Side-chain recognition of a TadE-like protein by a minibinder

The target was a TadE-like domain-containing protein from Polymorphobacter multimanifer.

Target sequence: MMLFLTGTIQYGFMMFTYNSMLTAARAGARFAALGGANNAAVTTMVQGLLPGWVAPGDIEVTSSVVNGNQVRVNVTIPASASTVLRFGPMPETLRADVVMLQES

Starting binder sequence: SRAKSLSVLKKVAGVVINNPGMSDPFVAHVLKMLDLAILQVAIFFPGYPDYIKRMRSYNSRAKKALKDGADKKKIRKAERKLLKVAEELEAQ

Predicted complex (target, then binder):
Amino acid sequence: MMLFLTGTIQYGFMMFTYNSMLTAARAGARFAALGGANNAAVTTMVQGLLPGWVAPGDIEVTSSVVNGNQVRVNVTIPASASTVLRFGPMPETLRADVVMLQES
Amino acid sequence: SRAKSLSVLKKVAGVVINNPGMSDPFVAHVLKMLDLAILQVAIFFPGYPDYIKRMRSYNSRAKKALKDGADKKKIRKAERKLLKVAEELEAQ
Repeated sequence: MMLFLTGTIQYGFMMFTYNSMLTAARAGARFAALGGANNAAVTTMVQGLLPGWVAPGDIEVTSSVVNGNQVRVNVTIPASASTVLRFGPMPETLRADVVMLQES
Repeated sequence: SRAKSLSVLKKVAGVVINNPGMSDPFVAHVLKMLDLAILQVAIFFPGYPDYIKRMRSYNSRAKKALKDGADKKKIRKAERKLLKVAEELEAQ
């Protein structure tokens, strides 16, 4: 019983954090694809869209142009940053990776 | 264990208390996780229904305040009171 409920709480935080990372990466990619952003501006936007329990220093954001016409945004955190509990196994990192066509 | 169940509860409540700038969807998620943490404490403390009822009442108050768009200080205040109930239970 204890293992199940504690694990559910840990996994619930991790899943919610990951969904937020996807949302933030999409927002960052859309912002960069409109031609208005450098990597620092994308990073600031993504950091503002992640849950408050994720320490800003744990958030790694990269934004680059790929294939000449696409913007790629990657958001990476340690998995431990995604939850307030350290119960049982978890991956080392969580990573959200989004690609969008660049606006001309 | 009893001690672990209270430790988990305190950590989850602390997320709301220690992060005053969280947007409503994040706060709502933490309050849902807190319901699970209270359930876990109830399982390990079956002889203390009044304490469990008080904790559930404060979490329900926090959820209503969030739904009503109240100042988030009211949500944090409710969760600090929830923590005090948990501390009282721990002392039993």

All structures and binding effects described here were computed rather than measured.

The first trial introduced Val15Phe + Asn19Trp + Leu39Phe into the binder, and predicted binding strength was far lower than for the parent sequence, here the starting design. Val15, in the binder's first helix, had rested against target Trp53 and Val84, loop residue Asn19 against target Gly52, and Leu39, in the second helix, against target Leu5. The variant could not be placed reliably on the target. Crowding by the larger rings was plausible, but no single mutation could be blamed.

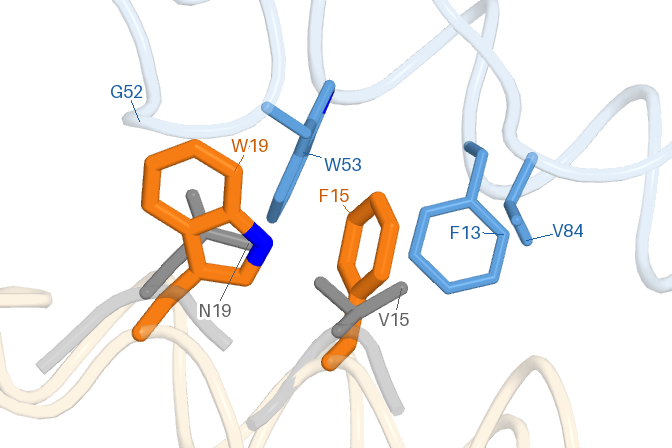
Val15Phe and Asn19Trp near target Phe13, Gly52, Trp53 and Val84, with old side chains in gray, new ones in orange and target residues in blue. Dashes in these pictures mark polar contacts in a single prediction; the text follows the consensus of the predictions, so the two can differ.

With Phe26Trp, modelled binding deteriorated sharply versus the parent sequence. Phe26, in the binder's second helix, had touched target Phe16, Ser20, Leu50, Pro51 and Trp53. Tryptophan lost Leu50 and Trp53, and binder Met33 lost target Gly12, suggesting that the larger ring was poorly accommodated.

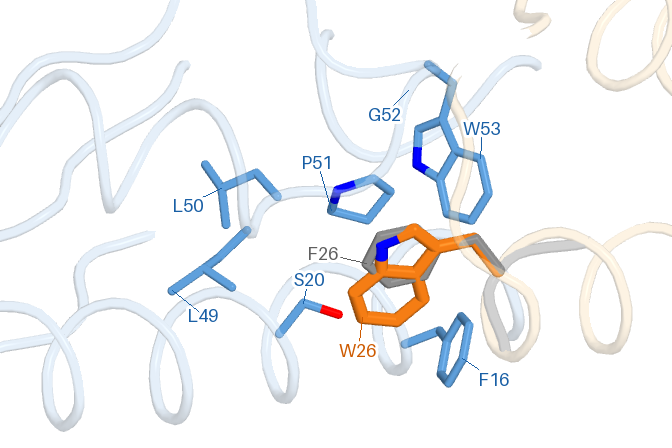
Phe26Trp beside target Phe16, Ser20, Leu50, Pro51 and Trp53.

The predicted grip of the Phe26Ala variant on the target tightened, and it became the parent sequence. Alanine reached only target Phe16 and Trp53. Elsewhere, binder Val15 gained target Phe13, while binder Met22 lost target Gly52. Removing the ring may have let the binder settle more comfortably, so its extensive contacts had been a poor guide to its value.

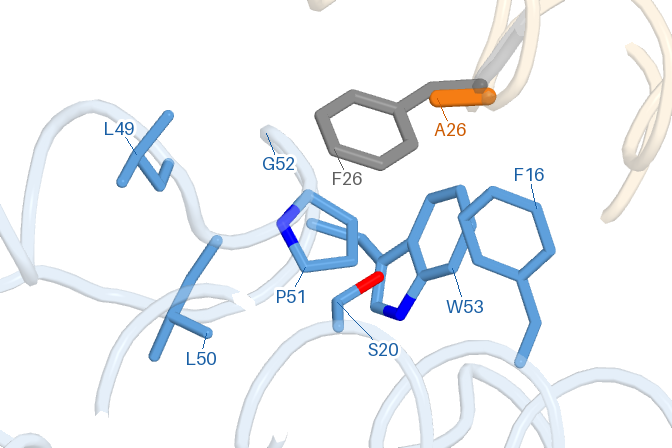
Phe26Ala beside target Phe16, Ser20, Leu50, Pro51 and Trp53.

Relative to the parent sequence, Met22Leu + Glu79Leu was predicted to bind better, and both mutations were carried forward. In the binder's loop, Met22 had touched target Trp53, whereas leucine also reached Gly52, which binder Asn19 relinquished. Position 79, in the fourth helix, made no lasting target contact with either side chain. Branched, nonpolar leucine may have suited the target loop, but the two mutations were not tested separately.

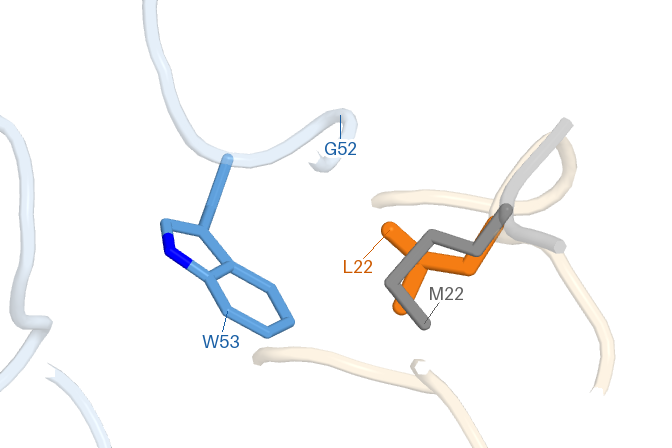
Met22Leu beside target Gly52 and Trp53.

Ser5Lys + Met33Tyr + Leu39Arg left the binder's computed hold much looser than that of the parent sequence. Binder position 5 merely grazed the target, at Met2 before and Thr6 after. Met33 had lain against target Ile9, Gly12 and Phe13, and tyrosine exchanged Phe13 for Thr8. Arg39 gave up leucine's contact with target Leu5. Binder Lys11, Val12 and Val30 also lost target Leu85, Phe13 and Trp53, respectively. A rigid ring and a charged group may both have been poor replacements for aliphatic side chains on this largely nonpolar face.

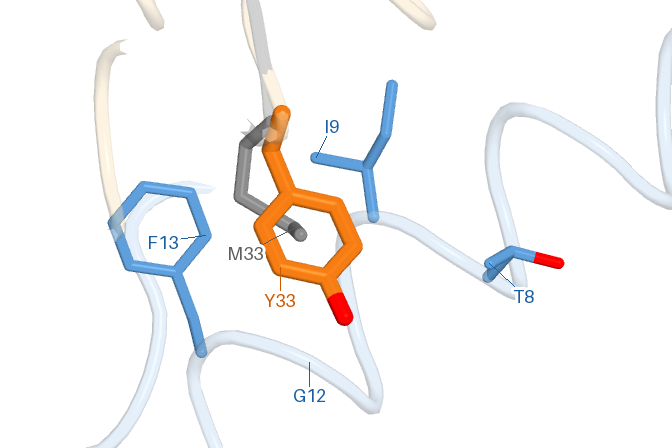
Met33Tyr beside target Thr8, Ile9, Gly12 and Phe13.

Val15Leu + Val30Ile was predicted to be strongly affinity-reducing. Both binder positions kept their target partners: Phe13, Trp53 and Val84 for position 15, and Phe13 and Trp53 for position 30. Binder His29 gained target Phe13, and binder Lys11 lost target Leu85. These small shifts did not explain the size of the loss, although enlarging both valines may have overfilled the space around the target's aromatic rings.

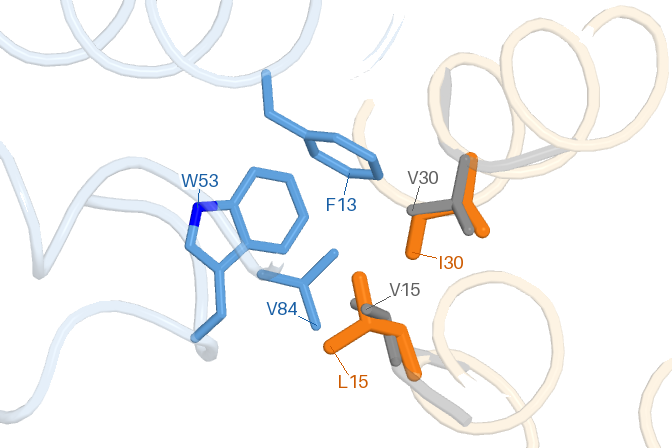
Val15Leu and Val30Ile around target Phe13, Trp53 and Val84.

Computed binding strength for Val15Gly + Leu22Asn seemed level with the parent sequence, which was retained. Glycine lost target Phe13 and only brushed Trp53 and Val84. Asn22 replaced leucine's nonpolar contacts with a hydrogen bond to the backbone of target Gly52. Binder Asn19, Pro25 and His29 picked up target Gly52, Phe16 and Phe13, respectively, while binder Met33 lost Gly12. Gains and losses may have balanced, and bulk at position 15 appeared dispensable in this combination.

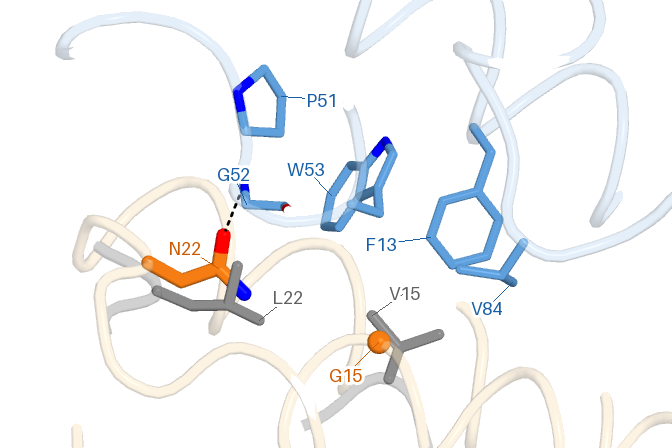
Leu22Asn and Val15Gly near target Phe13, Gly52, Trp53 and Val84.

With Ser1Ala + Val8Ile + Leu36Trp, predicted binding deteriorated versus the parent sequence. The binder's first residue skimmed target Met2 in either form. Ile8, in the first helix, added target Thr6 to valine's contact with Leu85, and Trp36, in the second, added target Leu5 and Thr8 to leucine's contact with Ile9. The broader contacts did not account for the decline, though the added bulk may have carried a steric cost.

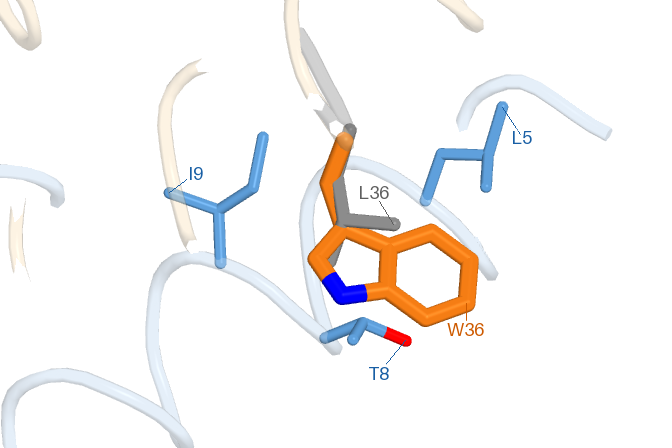
Leu36Trp beside target Leu5, Thr8 and Ile9.

The modelled grip of Ser7Asp + Val15Ala + His29Phe tightened, and this variant became the parent sequence. Binder position 7 stayed clear of the target, and Ala15 kept target Phe13 and Trp53 while releasing Val84. His29, in the second helix, had touched target Gly12 and Phe16 and hydrogen-bonded to the Gly12 backbone. Phenylalanine gave up that bond but extended the contacts to Phe13 and Trp53. Binder Asn19 regained target Gly52, Leu22 shifted from Gly52 to Pro51, and Met33 lost Gly12. A nonpolar ring plausibly suited this aromatic cluster better than histidine, although its contribution was not isolated.

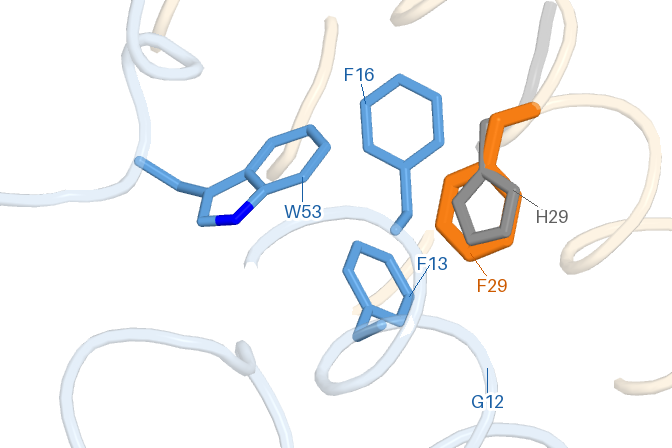
His29Phe among target Gly12, Phe13, Phe16 and Trp53.

Relative to the parent sequence, Pro25Asp was expected to bind about the same, and it was not kept. Both side chains at this second-helix position made only glancing contact with target Phe16. The site was probably peripheral enough for a carboxylate to remain in water.

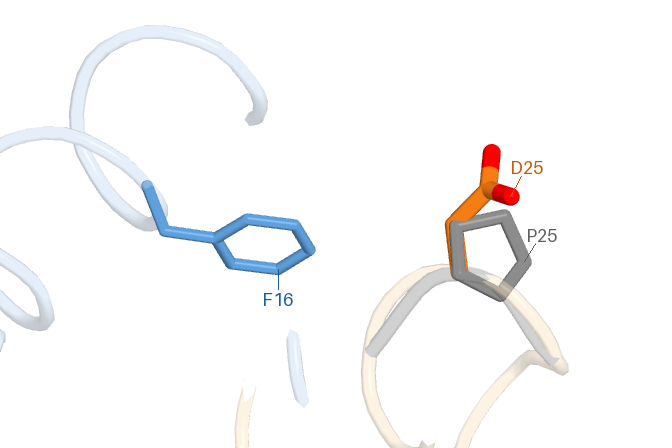
Pro25Asp near target Phe16.

Phe29Leu + Phe44Leu left the predicted hold much as it was, and the parent sequence stood. Leu29 reached the same target residues as phenylalanine, whereas Leu44, farther along the second helix, retained only a faint touch on target Met2. Binder Pro25 and Leu36 gained target Phe16 and Thr8, respectively, and binder Ala15 lost Trp53. Position 29 thus seemed to need nonpolar bulk more than aromaticity itself.

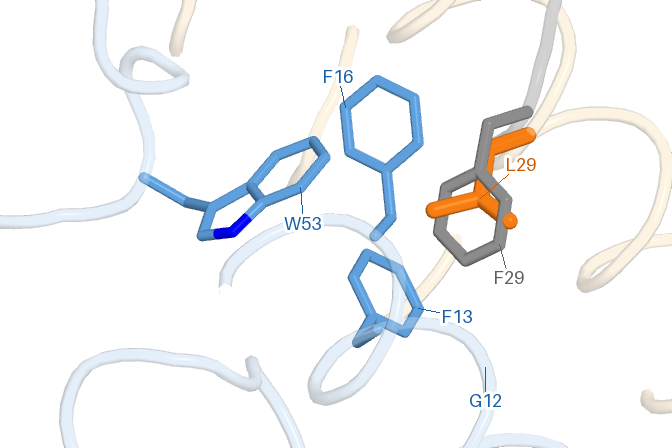
Phe29Leu among target Gly12, Phe13, Phe16 and Trp53.

Leu22Asn alone was computed to be roughly affinity-neutral and was not adopted. Leucine had leaned on target Pro51 and Trp53. Asparagine kept Trp53, lost Pro51 and hydrogen-bonded to the Gly52 backbone. The target loop apparently accepted a polar bond in fair exchange for some nonpolar contact.

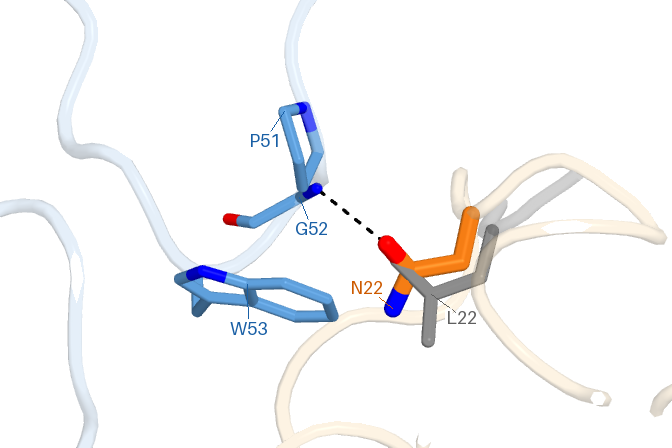
Leu22Asn beside target Pro51, Gly52 and Trp53.

Predicted binding strength for Phe29Asp + Gln40Phe was far below that of the parent sequence. Asp29 kept only target Phe16, losing Gly12, Phe13 and Trp53. Gln40, in the binder's second helix, had touched target Met2 and Leu5 and hydrogen-bonded to both the side chain and backbone of Thr6. Phenylalanine contacted the same residues but could not form those bonds. New contacts from binder Lys4 and Val8 to target Phe87, and from Pro25 to target Phe16, did not compensate. Either a charge beside the aromatic cluster or the missing hydrogen bonds could have been costly.

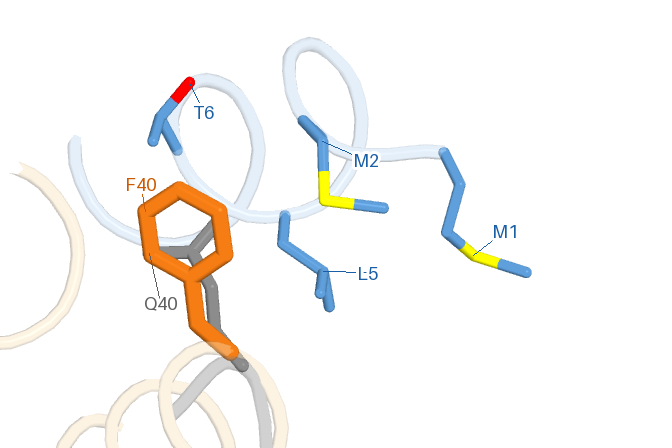
Gln40Phe beside target Met1, Met2, Leu5 and Thr6.

With Ser5Pro + Pro25Asn + Met33Pro, computed binding deteriorated greatly versus the parent sequence. Binder Ser5 and Pro25 had only skirted target Met2 and Phe16, respectively, while Met33 had rested on target Ile9 and Phe13. No dependable bound arrangement emerged for the variant. Proline lacks the backbone amide hydrogen used in helical hydrogen bonding, so the new prolines may have distorted both contacting helices.

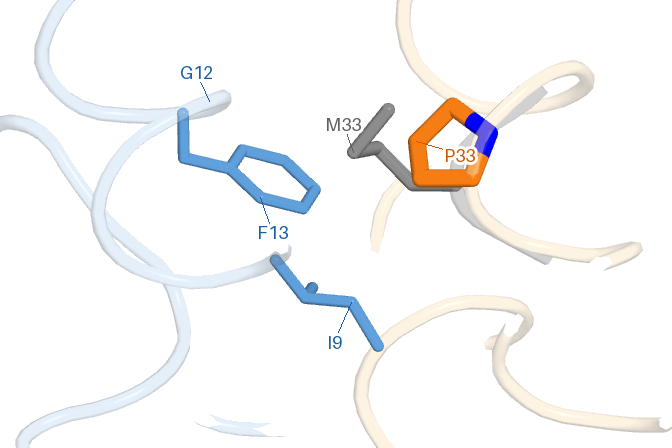
Met33Pro near target Ile9, Gly12 and Phe13, with the variant superimposed on the parent sequence's pose.

The predicted grip of the Ala26Arg variant loosened relative to the parent sequence. Arginine kept target Phe16, reached Leu50 and Pro51, and hydrogen-bonded to the backbone of Leu49 and Leu50. However, it lost alanine's contact with target Trp53, as did binder Ala15. Together with the phenylalanine and tryptophan results, this suggested that large side chains here hindered close seating on the target, even when they made hydrogen bonds.

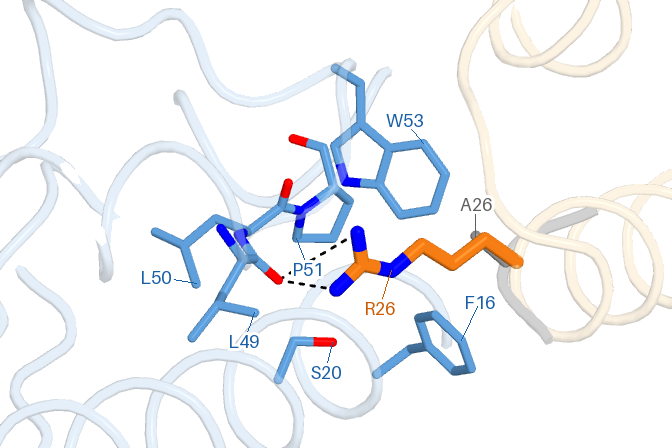
Ala26Arg beside target Phe16, Leu49, Leu50, Pro51 and Trp53.

Relative to the parent sequence, Phe29Pro was predicted to bind far worse. Like aspartate, proline retained only target Phe16 and lost Gly12, Phe13 and Trp53. Binder Met33 regained target Gly12, but binder Gln40 lost its hydrogen bond to the Thr6 backbone. Proline probably left the aromatic cluster underfilled and may also have disturbed the second helix.

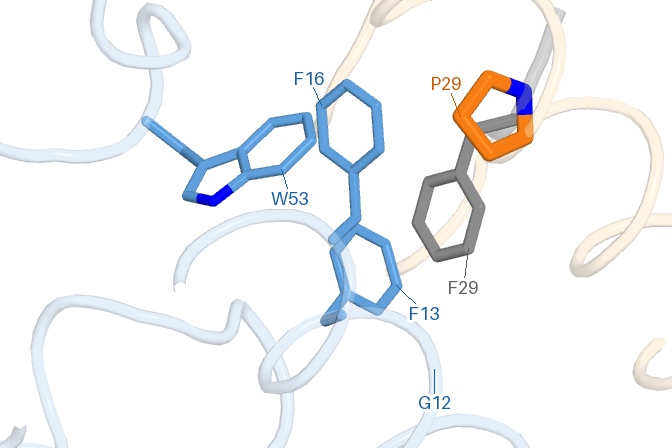
Phe29Pro among target Gly12, Phe13, Phe16 and Trp53.

The best design overall therefore carried Ser7Asp + Val15Ala + Met22Leu + Phe26Ala + His29Phe + Glu79Leu. It was predicted to bind far better than the starting design, and its interface was modelled with confidence.

Final binder sequence: SRAKSLDVLKKVAGAVINNPGLSDPAVAFVLKMLDLAILQVAIFFPGYPDYIKRMRSYNSRAKKALKDGADKKKIRKALRKLLKVAEELEAQ

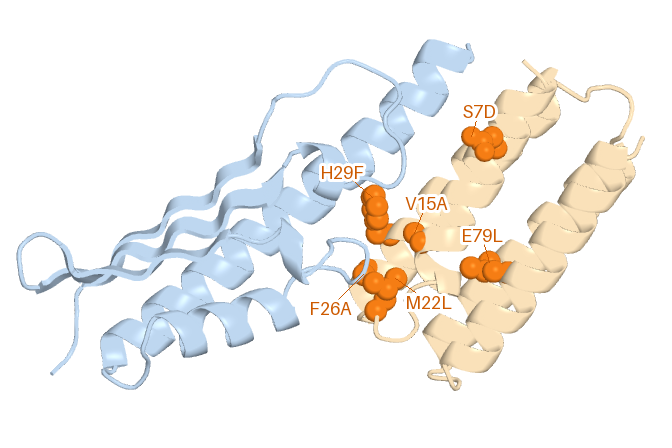
The whole final complex, with the target in pale blue, the binder in pale orange and the side chains that differ from the start as orange spheres.

The predictions favored a largely nonpolar binder face fitted closely around target Phe13, Phe16 and Trp53. Binder position 29 did best with phenylalanine or leucine, and position 26 with alanine. Small residues also seemed to suit position 15, although it was never varied alone. Binder Val12 and Val30 completed this patch, while Met33, Leu36 and Leu39 ran along the target helix bearing Ile9 and Leu5. Gln40 supplied hydrogen bonds to target Thr6, and at the margins binder Val8 and Lys11 met target Leu85 while Lys4, Ile43 and Phe44 covered the target's N-terminus. Position 22 accepted leucine or asparagine, and position 25 tolerated aspartate.

The predictions disfavored large side chains at binder position 26 and proline at 29. Less certainly, because the mutations came in combinations, they argued against extra bulk at 15, 30, 33 and 36, charge at 29 or 39, proline at 5 or 33, and loss of the polar group at 40. Across the trials, side chains that fitted the available space fared better than those that simply touched more of the target.